The target is the anti-sigma factor antagonist from Kibdelosporangium phytohabitans.

Target sequence: MKQLLRIAAGQVRAAWVLSVAGEIDLSTVDQLDKAVVAAVNEAAGGLVVLDLTEVTFLSSNGMASLLQGNELAATAGIDVRVVVAASGAVRRALEITGLMEFLAIYPTLSDALTL

Starting antibody Fv, numbered sequentially along each chain (H: marks heavy-chain residues, L: light-chain residues, and target residues have no prefix): VH: QVQLQQSGPEVVKPGASVKMSCKASGYTFTDYVMHWVRQKPGQGLDWIGYIDPEDGETDYDEKFKGKATLTSDTSTSTAYMELSSLRSEDTAVYYCARDASKFITRGPLFYWGQGTLVTVSS VL: DIVMTQSPDSLAVSLGERVTMNCKSSQSLFDEEYELNFFAWYQQKPGQSPKLLIYWVVIRASGVPDRFSGSGSGTDFTLTISSVQAEDVAVYYCQQFYSPITFGGGTKLEIK

The predicted pose of the binder on its target:
């Protein structure tokens, strides 16, 4: 079955990493929301990394979902780091909307796993 | 902790000018545009204009051209608004408000000052 | 200028009720290049400055309770409070920023 959004989860070093590919919009945000809840529950080391480098579209509903997940994790004492390529549609969307100020954004997975 | 601290209330006579301040802290002042908004007693919100502290660029709503002048001082992280030729209908609370992003210089307005009351009375 | 029309002008509700209020713009606020609606809601409690409540139609500002939600597109937008609390007494303003900023006239929410 072909899916518009694909999410893979796993431990990488000290972090629970969600690797997200495809489109994040109103029709797919429920999948992302469920994955974030699960990641917060699995993050024994206190760090979740959302790797969005393979995301091709991020709607305002998707942005609302990211911020909601960030708040959920904070309430649980879990840090969230978000990987967004140094250029591209997702980064531009976050810059234009003003969300960069509220998320911990890293240009690469390697950077997000450091420190 | 972003904070916008505005200068205190002003009582002035018709025909006078007033200059009020908005001191920013908790962020890099030149990275964001500063807007000004008027609220007359018991009324809604009127956008006045903005200033970009990085290069001094301004834009004004048409009804405030010639009435309002926006400036800033990057060394003190302070935005200023001067209102000239004041009349009784200029009595209002004046807010400064910081923009969300330089990519969109017209809002949304993430952070607001506490307001400066200007009273124009005979 | 883009005219923003809010309805109703005021409403009074009981604690815990679900509230909706509406804002209509005189032209579409949707930008095809960005795929975003240039629209926001503000809350102004008595004696306080306005506070950003929801931006880009659906995104809650930091610290805004999840009982507040926004919806809509193009010219028609709605703010919903799922279960009204005493501290929600305020005037709510909509705003467009597709062109030079304009605000709606406000909707005053009171508790019976």

All structures here are modeled, and every effect on binding is a prediction rather than a measurement.

The first variant changes H:tyrosine 111 to lysine and L:valine 58 to tyrosine. H:Tyr111 in CDR-H3 grazes Glu101 and Phe102, while L:Val58 in CDR-L2 rests against Ser60 and Asn61. Might this make a weaker binder?

Yes, it is predicted to be weaker. L:Tyr58 keeps the same partners, but H:Lys111 makes no lasting contact and H:Phe110 leaves Gly98. New hydrogen bonds from H:Tyr32 to Glu101 and from H:Ser101 to the Ile96 backbone apparently do not compensate. Either substitution could be responsible, and neither is kept.

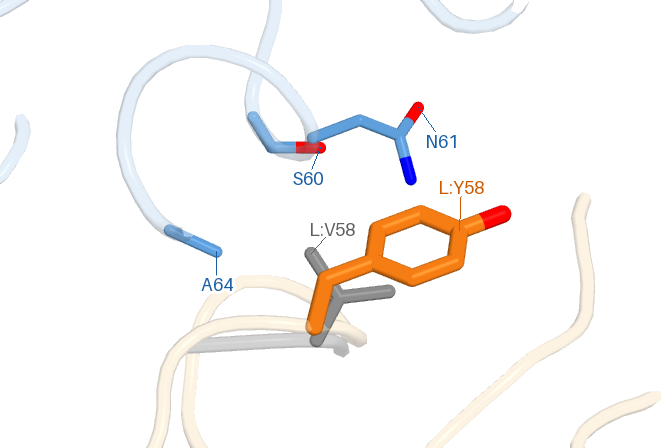
L:valine 58 to tyrosine beside Ser60, Asn61 and Ala64, with the old side chain gray, the new one orange and target residues blue. These views use one predicted model apiece and draw its polar contacts as dashes; a bond that most other predictions lack is treated as absent in the text.

L:Glu35 in CDR-L1 lies against Phe57 on a target loop. Does changing L:glutamate 35 to phenylalanine give tighter binding than the starting design?

Yes, the modeled binding is tighter, and this becomes the working design. L:Phe35 meets the same Phe57. An uncharged side chain probably suits that nonpolar ring better than a carboxylate, which is costly to shield from water.

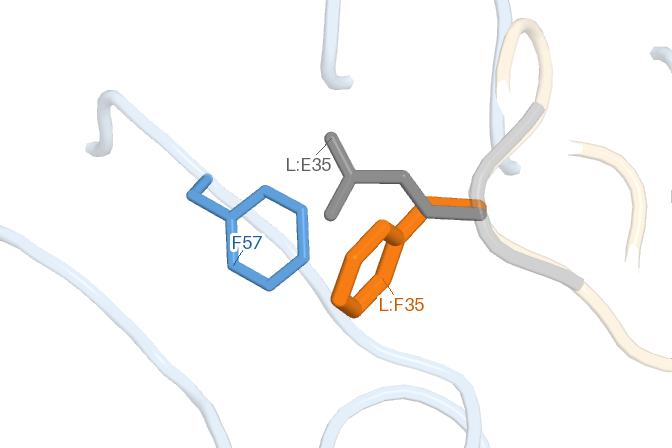
L:glutamate 35 to phenylalanine next to Phe57.

H:Phe103 in CDR-H3 sits against Glu95 and Ile96 on a target helix. Is changing H:phenylalanine 103 to tyrosine likely to gain or lose affinity?

Likely neither; predicted affinity holds, and the working design stays as it is. Tyrosine covers the same residues, so the ring seems to do the work while the added hydroxyl is merely tolerated.

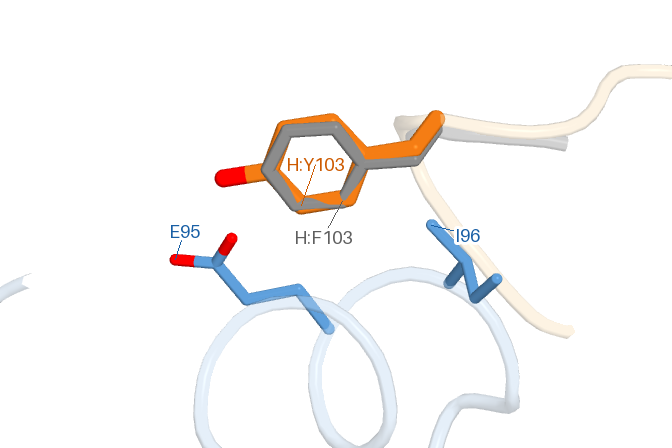
H:phenylalanine 103 to tyrosine beside Glu95 and Ile96.

Now H:phenylalanine 103 to tyrosine is paired with H:phenylalanine 110 to leucine. H:Phe103 touches Glu95 and Ile96, and H:Phe110, also in CDR-H3, touches Phe102. Briefly, what happens to binding?

It is predicted to improve, and both substitutions enter the working design. Each position keeps its partners, L:Ile59 gains contact with Leu99, and H:Ser101 loses its hydrogen bond to the Glu95 backbone. Since the tyrosine alone was neutral, leucine is the likelier contributor, though the pair may cooperate. A smaller hydrophobic side chain may let the surfaces settle together.

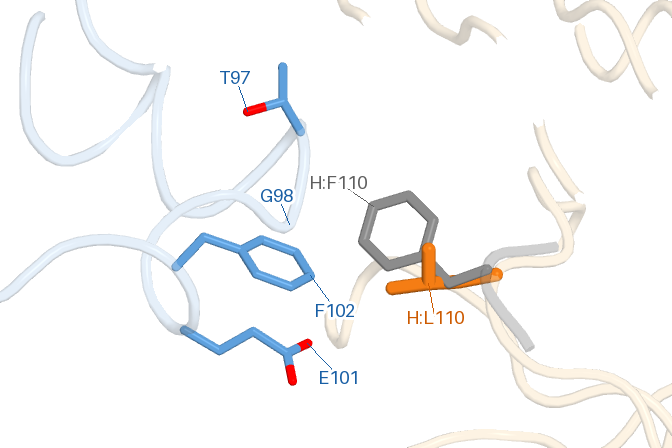
H:phenylalanine 110 to leucine near Thr97, Gly98, Glu101 and Phe102.

H:Tyr32 in CDR-H1 hydrogen-bonds to Glu101, and H:Ser101 in CDR-H3 to the Ile96 backbone. True or false: changing H:tyrosine 32 to proline and H:serine 101 to asparagine would cost some binding?

True, binding is lost in the prediction, and the pair is dropped. H:Asn101 bonds to the backbone of both Glu95 and Ile96, but H:Pro32 no longer holds the target. Losing the hydroxyl that served Glu101, or distorting the loop with proline, may outweigh the added bond, though the substitutions cannot be judged separately.

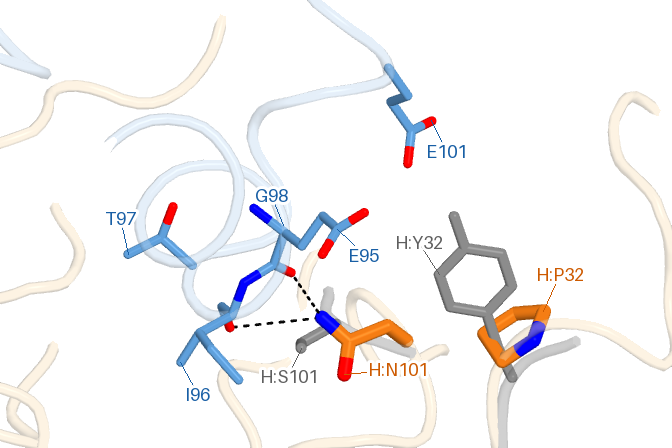
H:serine 101 to asparagine and H:tyrosine 32 to proline, with the target stretch from Glu95 to Gly98 and Glu101.

L:Phe35 leans on Phe57. Would changing L:phenylalanine 35 to glutamine make this a weaker binder?

Not weaker, just equivalent in the model, so the working design retains phenylalanine. Glutamine also lies against Phe57. This suggests that the earlier gain came from removing glutamate's charge, with no particular need for an aromatic ring.

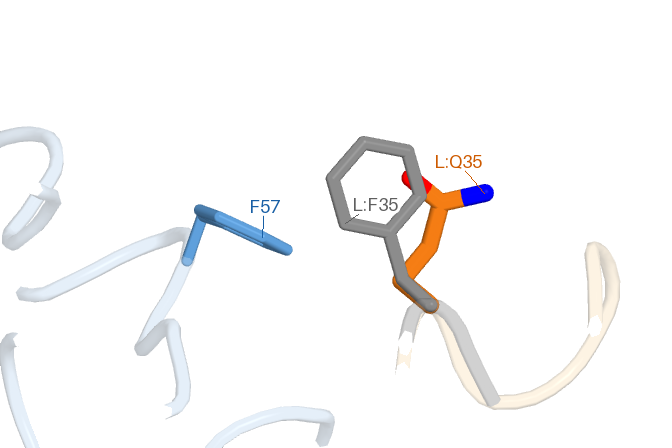
L:phenylalanine 35 to glutamine next to Phe57.

H:Ala100 in CDR-H3 only brushes Gly98 and Glu101, while L:Phe35 contacts Phe57. With H:alanine 100 to methionine and L:phenylalanine 35 to glutamine, does the variant bind more tightly than the working design?

No; predicted binding is weaker, and the variant is set aside. L:Gln35 stays on Phe57 and H:Met100 reaches Phe102, but L:Ile59 loses Leu99. Glutamine was harmless alone, so suspicion falls on methionine, whose bulk may shift the fit.

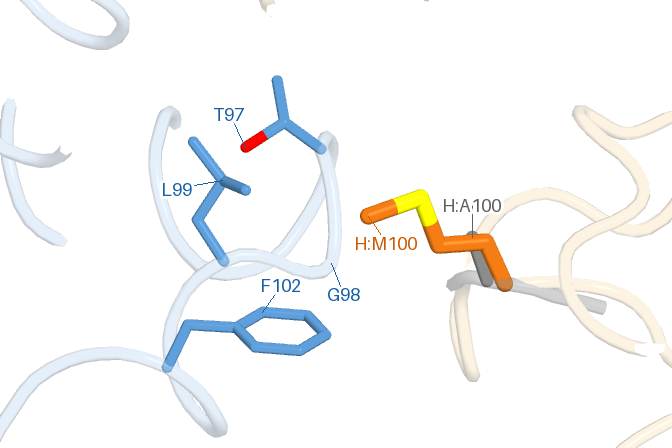
H:alanine 100 to methionine near Thr97, Gly98, Leu99 and Phe102.

This variant changes H:alanine 100 to glycine, H:serine 101 to arginine and L:arginine 60 to lysine. H:Ala100 grazes Gly98 and Glu101, H:Ser101 bonds to the Ile96 backbone, and L:Arg60 in CDR-L2 lightly touches Gln68. Is affinity likely to rise or fall?

It is predicted to fall, and nothing is carried forward. H:Gly100 remains marginal and L:Lys60 loses touch. H:Arg101 keeps the backbone bond and adds Thr97, while L:Tyr34 picks up Arg92. However, H:Tyr103 leaves Glu95 and Ile96, and H:Ile104 also leaves Ile96. A flexible glycine beside a bulky arginine may rearrange CDR-H3 and undo that packing.

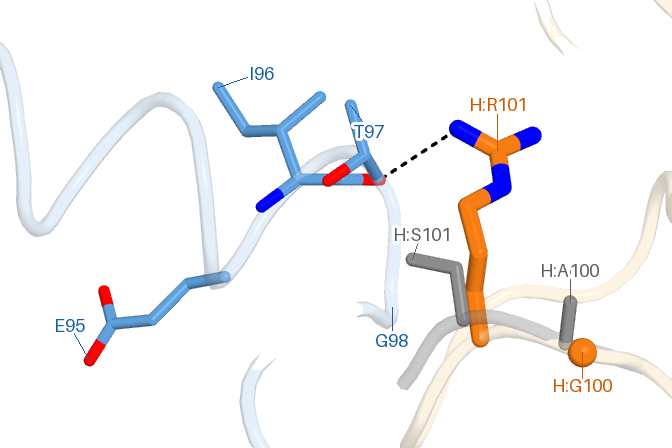
H:serine 101 to arginine and H:alanine 100 to glycine beside Glu95, Ile96, Thr97 and Gly98.

Consider H:tyrosine 32 to phenylalanine, H:isoleucine 104 to leucine and L:tyrosine 55 to leucine. H:Tyr32 bonds to Glu101, H:Ile104 in CDR-H3 rests on Ile96, and the framework residue L:Tyr55 covers Leu99. In short, what is the effect on binding?

Modeled binding is impaired, so the working design stands. H:Leu104 keeps Ile96 and L:Ile59 gains Ser60, but H:Phe32 cannot hydrogen-bond to Glu101, and L:Leu55 only skims Thr97 and Leu99. The missing hydroxyl and the shorter reach are both plausible causes.

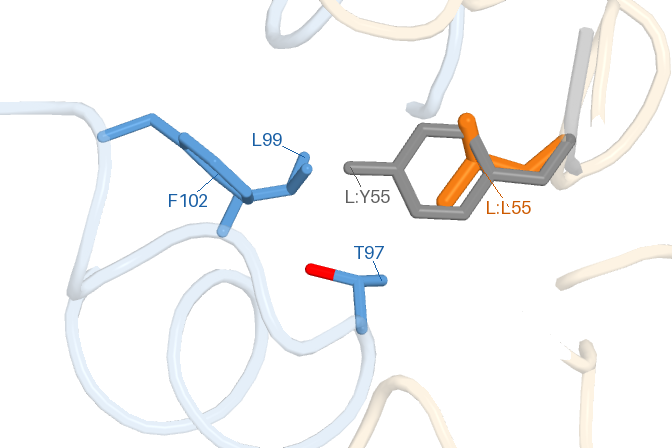
L:tyrosine 55 to leucine near Thr97, Leu99 and Phe102.

Neither L:Ala61 in CDR-L2 nor L:Ser99 in CDR-L3 has a lasting contact with the target. True or false: L:alanine 61 to serine together with L:serine 99 to glycine would sacrifice some binding?

False; predicted binding is retained, with no gain to carry forward. The new residues also stay clear of the target, which probably explains why these small changes matter so little.

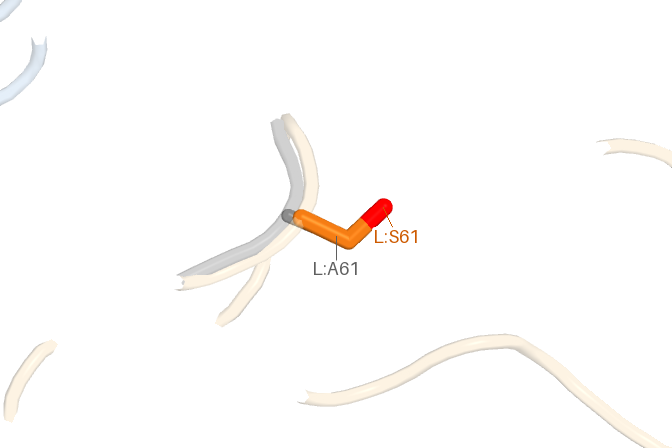
L:alanine 61 to serine, with no target residue close enough to show.

H:Tyr32 hydrogen-bonds to Glu101, H:Arg98 in CDR-H3 forms a salt bridge with it, and L:Glu33 in CDR-L1 has no steady partner in the working design. Might changing H:tyrosine 32 to leucine, H:arginine 98 to phenylalanine and L:glutamate 33 to histidine weaken the binder?

Yes, it is predicted to be far weaker, and the variant is discarded. L:His33 bonds to Arg92, but neither new heavy-chain residue engages the target. H:Leu110 also loses Phe102, and L:Trp56 loses its hydrogen bond to the Thr97 backbone. Replacing Glu101's polar partners with nonpolar ones probably removes an anchor and loosens the neighboring contacts.

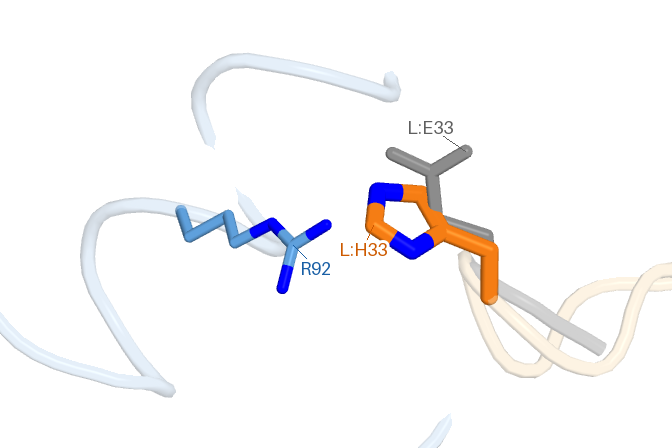
L:glutamate 33 to histidine beside Arg92.

Here the substitutions are H:arginine 98 to proline, H:tyrosine 103 to serine and L:serine 62 to glycine. H:Arg98 pairs with Glu101, H:Tyr103 covers Glu95 and Ile96, and L:Ser62 in CDR-L2 sits off the interface. Does this variant bind more tightly than the working design?

No; computed binding is much weaker, and none is kept. H:Pro98 and L:Gly62 make no steady contact, while H:Ser103 touches Ile96 and bonds to the Glu95 backbone. H:Lys102 takes up a salt bridge with Glu101 without rescuing the variant. The lost arginine, the lost ring and proline's constraint on the loop could all contribute.

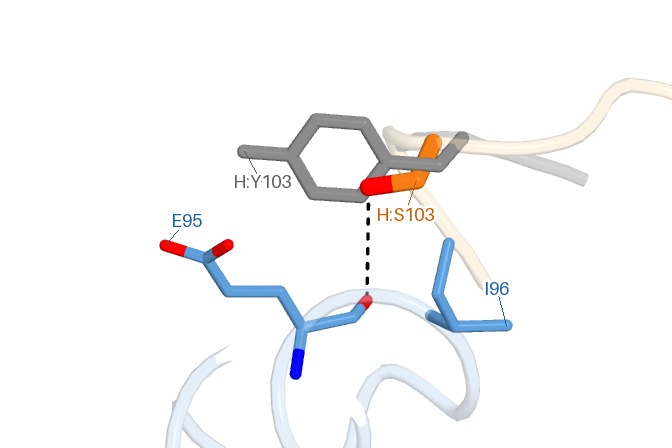
H:tyrosine 103 to serine beside Glu95 and Ile96.

H:Ala100 makes only glancing contact with Gly98 and Glu101. Is H:alanine 100 to methionine, on its own, likely to gain or lose affinity?

It is likely to lose affinity, according to the model, so alanine stays. Methionine presses against Gly98 and Phe102, and L:Ile59 again loses Leu99. This substitution alone is therefore enough to do harm, perhaps by wedging the surfaces apart.

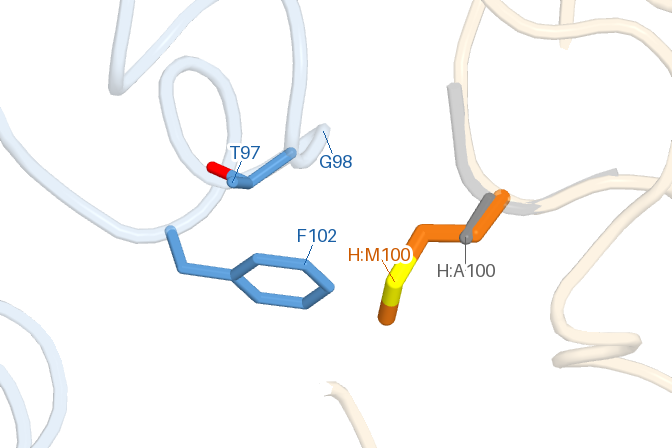
H:alanine 100 to methionine near Thr97, Gly98 and Phe102.

Take H:aspartate 99 to isoleucine, L:phenylalanine 35 to glutamine and L:serine 99 to glycine. L:Phe35 touches Phe57, whereas H:Asp99 in CDR-H3 and L:Ser99 have no stable target partner. Briefly, how does binding respond?

Predicted binding improves, and all three join the working design. L:Gln35 keeps Phe57, the other two remain out of contact, and H:Ser101 regains its bond to the Glu95 backbone. Both light-chain substitutions appeared earlier in neutral variants, which points to H:Ile99 without proving it. Direct contacts do not explain its role; it may reshape CDR-H3 or remove an unfavorable charge near the acidic Glu95 and Glu101.

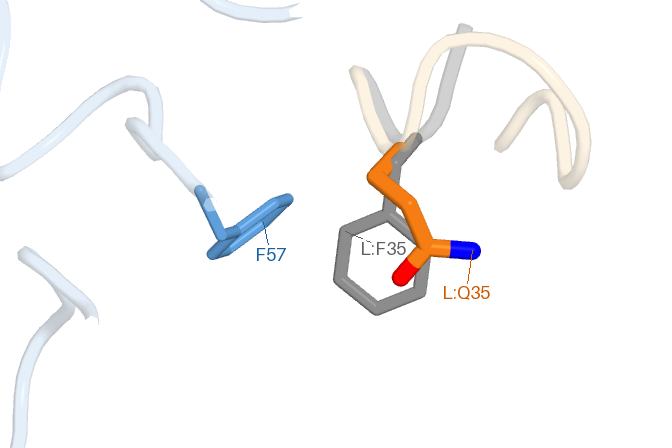
L:phenylalanine 35 to glutamine against Phe57.

H:Arg98 pairs with Glu101, L:Leu36 in CDR-L1 contacts Ser60 and Thr97, and L:Ile59 in CDR-L2 contacts Ala64 and Leu99. True or false: H:arginine 98 to glutamate, L:leucine 36 to histidine and L:isoleucine 59 to valine would together cost binding?

True, the predicted loss is large, and the working design is unchanged. L:Val59 keeps its partners, and L:His36 adds contact with Ser59 and a hydrogen bond to Ser60. H:Tyr32 bonds to Glu101, and L:Glu33 forms a salt bridge with Arg92. But H:Glu98 makes no lasting contact, and H:Leu110 loses Phe102. Turning attraction to Glu101 into repulsion is the likeliest cause, though it is not isolated.

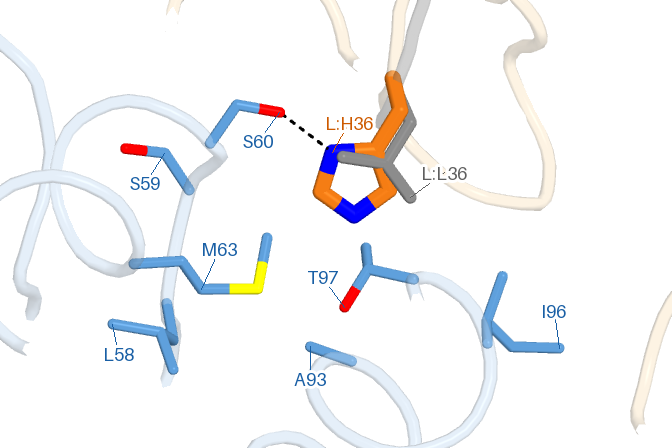
L:leucine 36 to histidine near Ser59, Ser60, Met63, Ile96 and Thr97.

The best design overall carries H:aspartate 99 to isoleucine, H:phenylalanine 103 to tyrosine, H:phenylalanine 110 to leucine, L:glutamate 35 to glutamine and L:serine 99 to glycine. It is predicted to bind far better than the start, and its interface is modeled with confidence.

Final sequence: VH: QVQLQQSGPEVVKPGASVKMSCKASGYTFTDYVMHWVRQKPGQGLDWIGYIDPEDGETDYDEKFKGKATLTSDTSTSTAYMELSSLRSEDTAVYYCARIASKYITRGPLLYWGQGTLVTVSS VL: DIVMTQSPDSLAVSLGERVTMNCKSSQSLFDEEYQLNFFAWYQQKPGQSPKLLIYWVVIRASGVPDRFSGSGSGTDFTLTISSVQAEDVAVYYCQQFYGPITFGGGTKLEIK

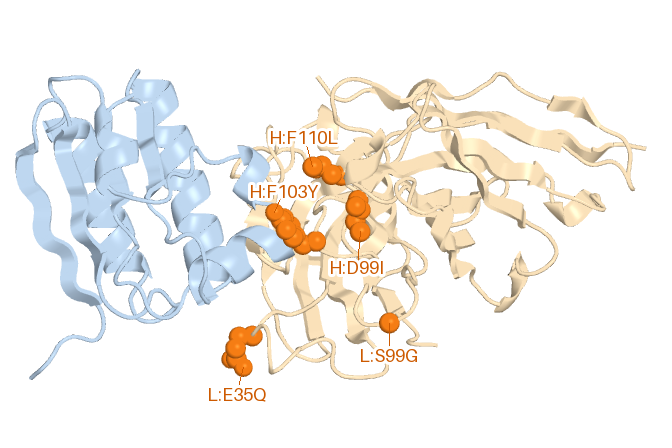
The final complex, with the target pale blue, the binder pale orange and side chains that differ from the start as orange spheres.

Against this target, the predictions favor a positive partner for Glu101, supplied by H:Arg98. Every variant replacing it fares far worse, although each carries other substitutions too. They also favor snug packing along the stretch from Glu95 to Phe102: an aromatic ring at H:103 and H:Ile104 on Ile96, H:Leu110 on Phe102, and L:Tyr55 and L:Ile59 on Leu99. H:Ser101 and L:Trp56 add hydrogen bonds to the target backbone. In the final model, L:Tyr34 covers Arg92 and Ile96, while L:Leu36, L:Val58 and L:Ile59 extend the contact to Ser60, Asn61 and Ala64.

Beside Phe57, the predictions favor an uncharged residue at L:35, with glutamine and phenylalanine serving about equally. More tentatively, they favor isoleucine over aspartate at H:99 and keeping tyrosine at H:32. They argue against methionine's bulk at H:100, and against trading the Glu101 salt bridge or the Ile96 packing for new contacts elsewhere.